Scientist: The surface this nanobody covers is mostly helical, with a short loop, and mixes hydrophobic side chains with charged ones. It belongs to a DUF3791 domain-containing protein from Bacteroidales, possibly just one domain of it.

The target sequence is: MTREHVEYITAVIGTLSLMLGVSSSCIYNRINAAGIIDGYLVKCYDVLHTFSLEYVAQDIIDIMKRKGLEIC

The starting nanobody is: QVQLVESGGGLVQAGGSLRLSCTASGRTSDILHMAWFRQAPGKEREFLATVNWDRGSTYYMDSVKGRFTISRDKGKNTVYLQMDSLKPEDTAVYYCTAIHVGGEIYYYWGQGTQVTVSS

The two are predicted to dock like this:
Amino acid sequence: MTREHVEYITAVIGTLSLMLGVSSSCIYNRINAAGIIDGYLVKCYDVLHTFSLEYVAQDIIDIMKRKGLEIC
Amino acid sequence: QVQLVESGGGLVQAGGSLRLSCTASGRTSDILHMAWFRQAPGKEREFLATVNWDRGSTYYMDSVKGRFTISRDKGKNTVYLQMDSLKPEDTAVYYCTAIHVGGEIYYYWGQGTQVTVSS
């Protein structure tokens, strides 16, 4: 995983924390367990990094809902 | 799987309008959002606009906000990009994309449609 990927993942998680009012560590643990870090943010980085952080954060909320999972 | 087919590209004079369409087929119930990108020769692909499939909420890049409108018709599995006040700088291949959330998450691209804006 490259430095750009780590910085991107951190920015997305920070955006989620602001939007949902929950800790970054809780968000990381839950979305990582759902396969979103590697299976979405890393896998689709070339597309996703061109979106706004808020849009990608909302994507993750929607993905978790479709999987029947709560972020925190 | 999802297949995406764009249409509606062509040649238009500056100040003119075009409407692009992208029709999705296959397992379309798993689509999370659809989006439009473009790529001009020698440039990176540029995100333009996106629409959430279930809620219909939209987001636009500042460069096209007010000129381009994304919309979708769930009954036709189609996303649209209405492009108004076109400029020569809008000349590019326009791509439709979709994020598909089944067991795993995938994104799909269409083949692209050429838009050429002459002065």
């Amino acid at each position: 995983m490259t430095r750009e990927h780590v910085e991107y993942i951190t920015a997305v998680i920070g955006t989620l924390s602001l939007m949902l009012g929950v800790s970054s560590s809780c968000i990381y643990n839950r979305i990582n367990a759902a396969g979103i870090i590697d299976g979405y943010l890393v896998k689709c980085y070339d597309v996703l990094h061109t979106f706004s952080l808020e849009y990608v954060a909302q994507d993750i909320i929607d993905i978790m809902k479709r999987k029947g999972l709560e972020i925190c | 799987q999802v297949q995406l087919v764009e249409s509606g590209g062509g040649l238009v004079q500056a100040g003119g309008s075009l409407r692009l369409s992208c029709t999705a087929s296959g397992r379309t119930s798993d689509i999370l959002h659809m989006a439009w990108f473009r790529q001009a020769p020698g440039k990176e692909r540029e995100f333009l606009a996106t629409v959430n499939w279930d809620r219909g909420s939209t987001y636009y890049m500042d460069s096209v906000k007010g000129r381009f409108t994304i919309s979708r018709d769930k009954g036709k599995n189609t996303v649209y990009l209405q492009m108004d006040s076109l400029k020569p700088e809008d000349t590019a291949v326009y791509y439709c994309t979709a994020i598909h959330v089944g067991g795993e998450i995938y994104y799909y691209w269409g083949q692209g449609t050429q838009v050429t804006v002459s002065s």

Colleague: The structures and binding changes we discuss all come from computation, not observation. Numbering runs sequentially along each chain, with no antibody scheme. Every replacement is in the binder, and each design is compared with the baseline, the best so far.

Scientist: Take D30H in CDR1, where D30 makes a backbone hydrogen bond to target R66. What happens?

Colleague: Predicted binding is essentially unchanged, so D30 stays. Histidine makes the same bond, probably because a main-chain contact asks little of the side chain.

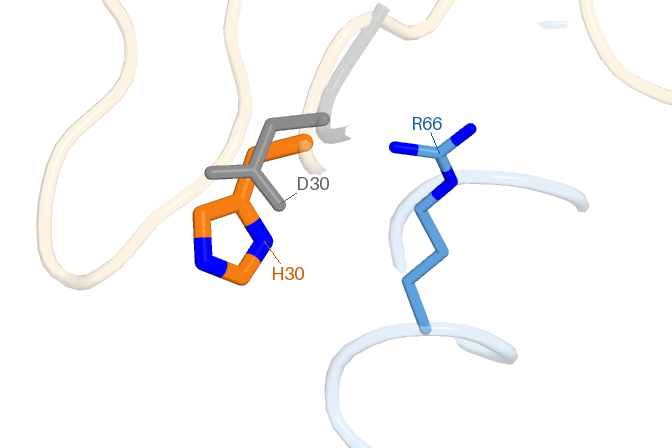
D30H beside target R66, with the old side chain gray, the new one orange and target residues blue. Throughout, dashed lines are the polar contacts of just the one model drawn; some don't hold up in repeat predictions, and the text doesn't count them.

Scientist: And H33F? That CDR1 histidine rests against target F51 and Y55 and hydrogen-bonds to D59.

Colleague: It scores level with the baseline and is not kept. Phenylalanine touches target V47, L48, F51 and D59, so new hydrophobic contact may offset the lost hydrogen bond.

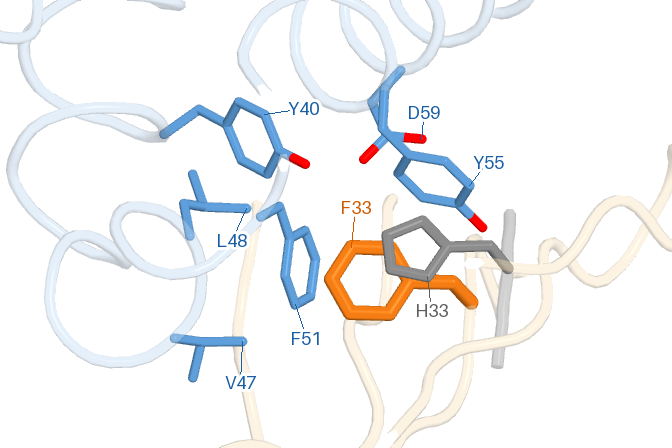
H33F among target V47, L48, F51, Y55 and D59.

Scientist: What about I105V+Y107E in CDR3? I105 contacts target Y40 and I63, with a backbone bond to K43, while Y107 lies against target C44 and V47.

Colleague: The model sees no real difference, and the baseline stands. V105 loses target I63, E107 loses C44, and binder Y106 slips off K43. The remaining contacts apparently suffice.

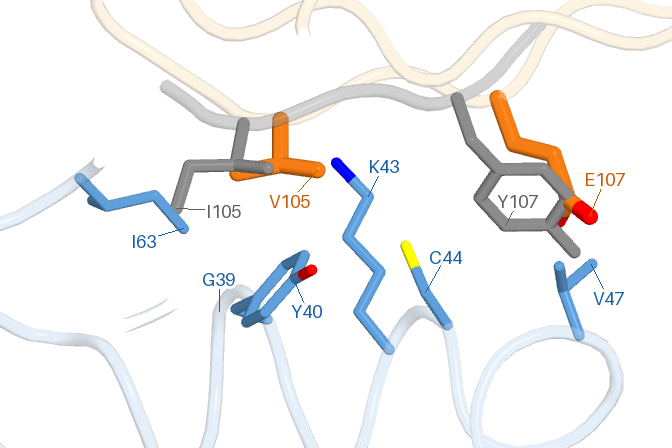
I105V+Y107E with target Y40, K43, C44, V47 and I63.

Scientist: In CDR2, N52 hydrogen-bonds to target D62. How does N52G fare?

Colleague: It is about as likely to bind, by the model, so asparagine remains. Glycine has no side chain to reach target D62, but its backbone bonds to Y55, which may compensate.

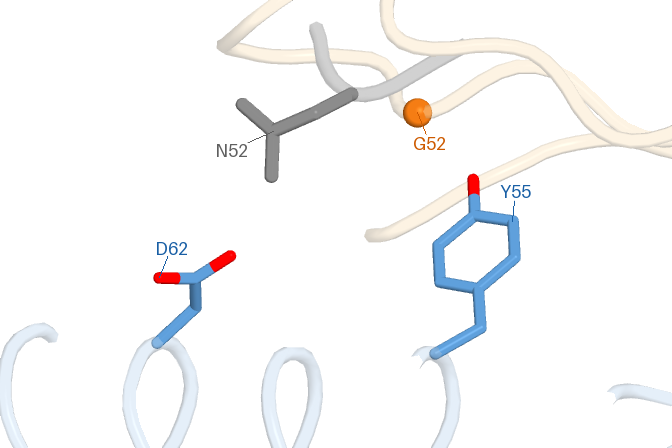
N52G near target Y55 and D62.

Scientist: Back in CDR1, L32 sits against target D59, D62, I63 and R66. What does L32F do?

Colleague: It is predicted to strengthen binding, and becomes the baseline. The ring meets the same residues, perhaps filling the space between I63 and the nonpolar stems of the charged side chains more fully. Binder Y59 and V101 gain hydrogen bonds to target S52 and R66, though a few contacts elsewhere loosen.

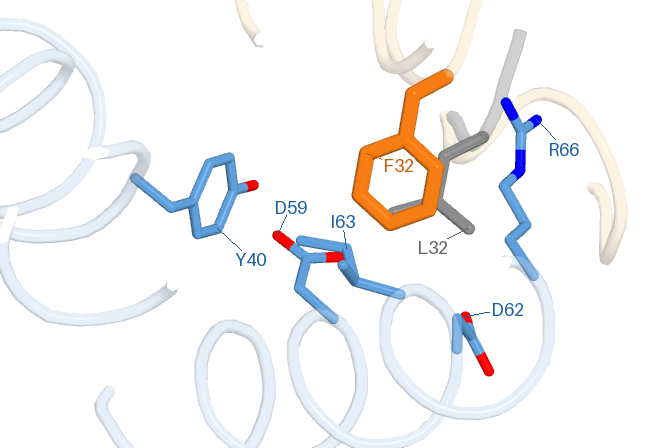
L32F amid target D59, D62, I63 and R66.

Scientist: Then F32Y, adding a hydroxyl to the ring that touches those same target residues?

Colleague: That is expected to be a much weaker binder, so phenylalanine stays. The model cannot place it reliably, leaving no contacts to interpret. Possibly the site has trouble accommodating the extra length and polarity.

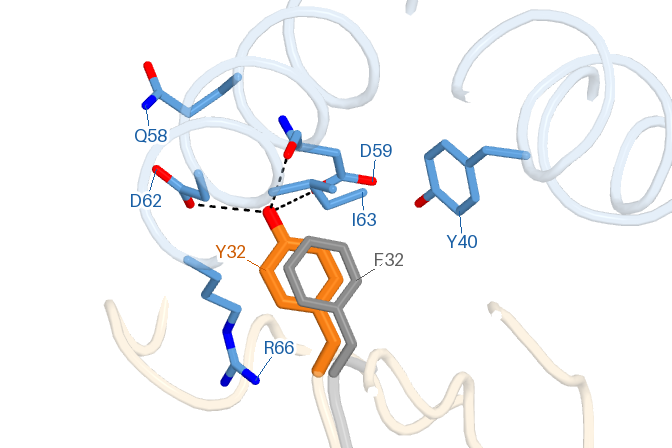
F32Y with target D59, D62, I63 and R66.

Scientist: Y106 in CDR3 now only grazes target K43. How about Y106W?

Colleague: It scores much like the baseline and is dropped. Tryptophan does settle against the target lysine, but laying a larger ring on that flexible side chain seems to add little.

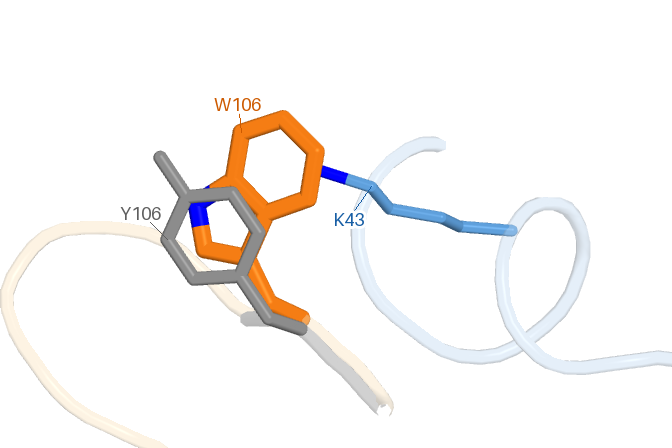
Y106W beside target K43.

Scientist: Next door, Y107 covers target C44 and V47. What comes of Y107L?

Colleague: Predicted binding holds steady, and the baseline does not change. Leucine keeps only target V47, and binder Y59 loses its bond to target S52. An aromatic ring appears optional at 107.

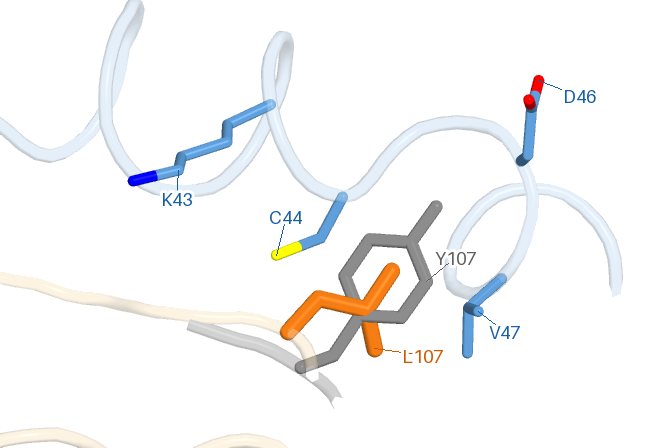
Y107L near target C44 and V47.

Scientist: Consider R55F+Y59R in CDR2. Binder R55 forms a salt bridge with target D62. Binder Y59 lies on target F51, S52 and Y55, bonding to the S52 backbone.

Colleague: The pair is predicted to weaken binding sharply and is discarded. No dependable pose emerges. Removing the charge pair or the aromatic packing could explain it, but the replacements cannot be judged separately.

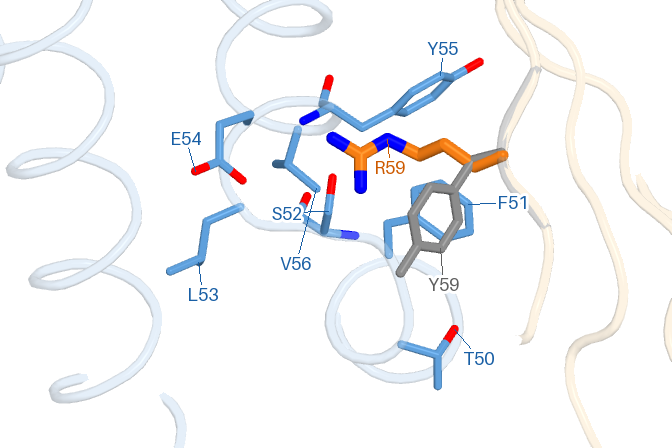
Y59R laid onto the earlier design's pose, near target F51, S52 and Y55.

Scientist: What about H33E? The histidine currently touches target Y55 and D59, hydrogen-bonding to the latter.

Colleague: It scores far above the baseline and takes its place. Glutamate contacts target F51 and Y55 and hydrogen-bonds to Y55, while binder I105 regains target I63. The bond to tyrosine may help, but E33 also sits near the like charge of target D59, so the contacts do not fully explain so large a gain.

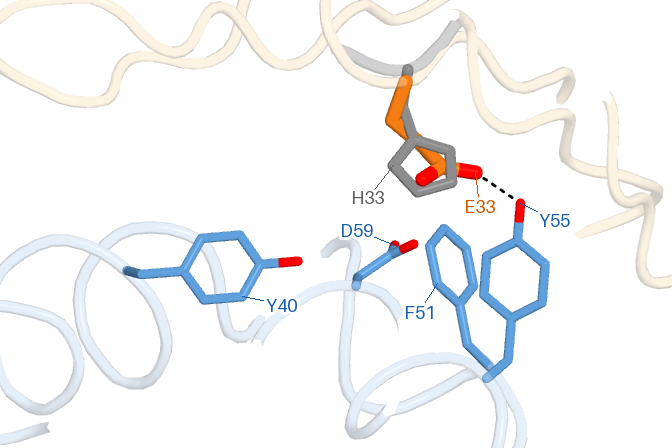
H33E with target F51, Y55 and D59.

Scientist: Now Y106D+Y107L, where the first tyrosine brushes target K43 and the second rests on C44 and V47?

Colleague: This design is more likely to bind, by the model, and both replacements carry forward. D106 forms a salt bridge with target K43, as does binder E104. L107 holds target C44 and V47, and binder N52 bonds to target D62. Since Y107L alone was neutral on an earlier baseline, charge pairing is the likelier cause, though Y106D never appears alone.

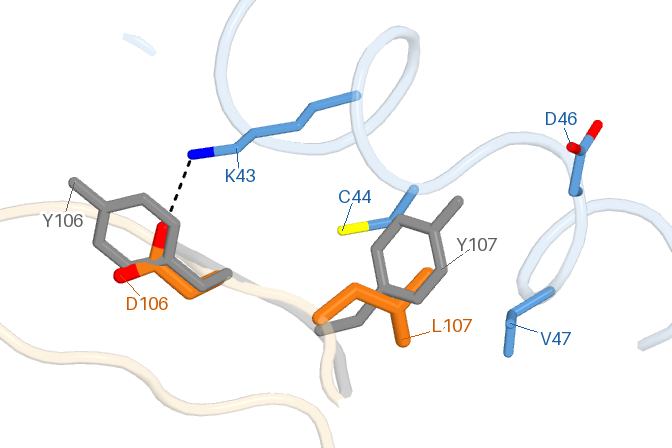
Y106D+Y107L beside target K43, C44 and V47.

Scientist: And D54R+G103R? D54 in CDR2 has a salt bridge to target R66, and G103 in CDR3 hardly reaches target K67.

Colleague: The predicted result is a tie, so neither is adopted. R54 puts positive charge near target R66, which loses contact with binder I31 and F32, and R103 still only skims K67. The contacts do not explain why this costs so little.

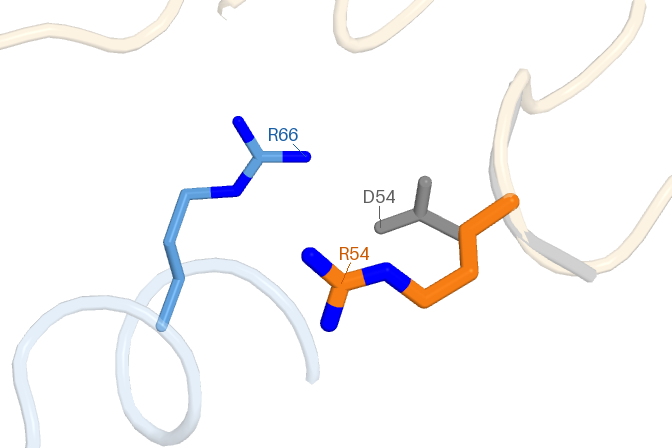
D54R next to target R66.

Scientist: What of G103Y alone, at that same marginal contact with target K67?

Colleague: It scores neither above nor below the baseline, and glycine stays. Tyrosine makes just as little contact, suggesting the position lies at the rim. Binder N52 and E104 lose their polar links to the target without evident cost.

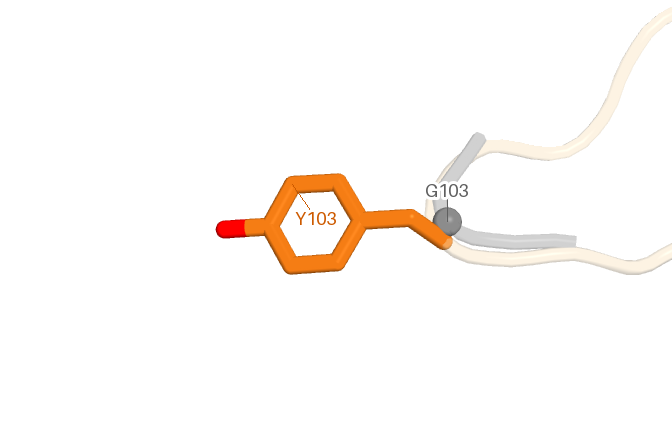
G103Y, with no target residue close enough to draw.

Scientist: How does F32S+E104Y go? F32 nestles against target D59, D62, I63 and R66, while E104 pairs with target K43.

Colleague: It scores far below the baseline and is set aside. Serine scarcely reaches target R66, Y104 finds no lasting partner, and binder D30 and N52 lose their hydrogen bonds. I suspect the missing ring, since the E104 bridge vanished harmlessly with G103Y, but this pair does not isolate it.

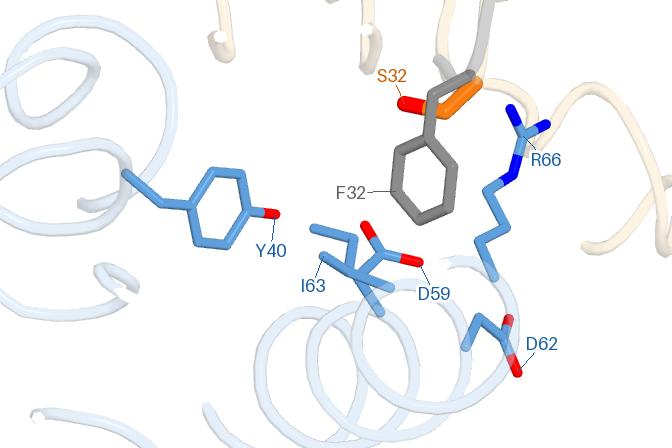
F32S among target D59, D62, I63 and R66.

Scientist: Then I31L+H100F? I31 in CDR1 bonds to target R66 through its backbone, and H100 in CDR3 has no consistent target contact.

Colleague: It is expected to be a stronger binder and becomes the baseline. L31 keeps the backbone bond, and F100 likewise has no stable contact. Binder T97 gains target V47, while the E104 bridge disappears. Direct contacts explain little here; the pair might help shape the loops.

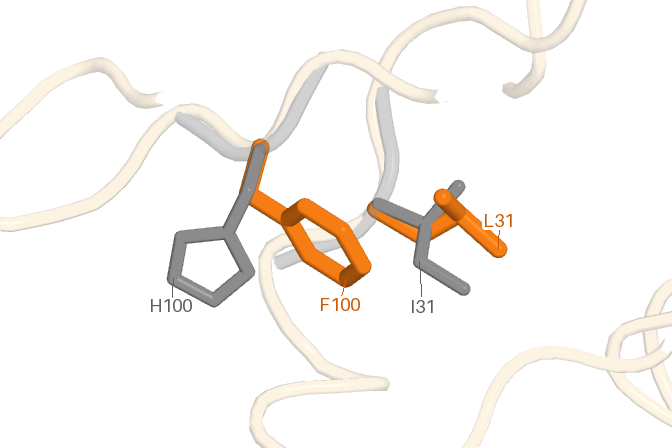
I31L+H100F, with no target residue near enough to draw.

Scientist: And F32Y+D106Y, changing the ring on target D59, D62, I63 and R66 along with the salt bridge to K43?

Colleague: The combination is predicted to weaken binding greatly, and neither is kept. Y32 hydrogen-bonds to target D59 but loses D62, and Y106 only brushes K43. Binder D30, N52 and I105 also lose contacts, though I99 gains target C44. F32Y alone was already very costly, so the hydroxyl may disturb the fit despite its new bonds, and losing the bridge could add to that.

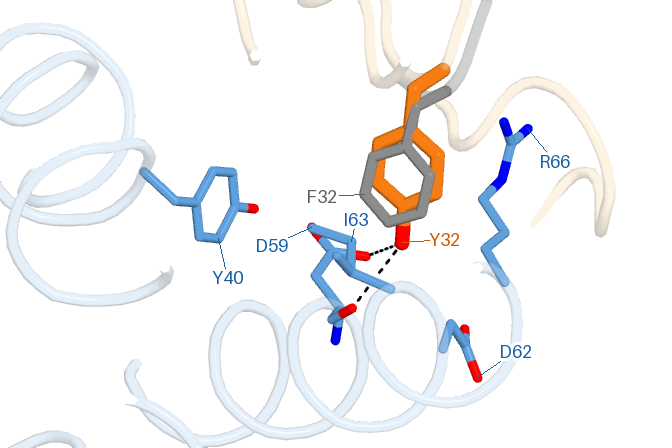
F32Y against target D59, D62, I63 and R66.

Scientist: Which design comes out best overall?

Colleague: The one carrying I31L+L32F+H33E+H100F+Y106D+Y107L. It scores far above the start, with a confidently predicted interface.

Its sequence is: QVQLVESGGGLVQAGGSLRLSCTASGRTSDLFEMAWFRQAPGKEREFLATVNWDRGSTYYMDSVKGRFTISRDKGKNTVYLQMDSLKPEDTAVYYCTAIFVGGEIDLYWGQGTQVTVSS

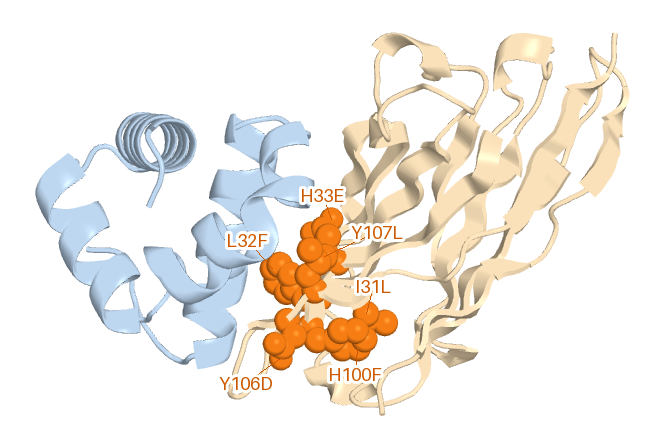
The final complex, with the target pale blue, the binder pale orange and the side chains that differ from the start as orange spheres.

Scientist: So what does this target want from a binder?

Colleague: The predictions favor phenylalanine at binder position 32, against target I63 and its charged neighbors, and glutamate at 33, bonding to target Y55. They favor aspartate at 106, facing target K43, together with leucine at 107 on C44 and V47. L31 and F100 help as a pair, for unclear reasons.

The best design also keeps binder R55 paired with target D59 and D62, and binder Y59 on the target's F51, S52 and Y55. Hydrophobic I99, V101 and I105 cover target Y40 and I63, with framework F37 and F47 on target V47 and F51, although most of these are never varied.

Binder positions 30, 52 and 103 look tolerant of the replacements tried. The predictions argue against tyrosine at 32, against shrinking that residue to serine alongside E104Y, and against exchanging R55 and Y59 together for phenylalanine and arginine.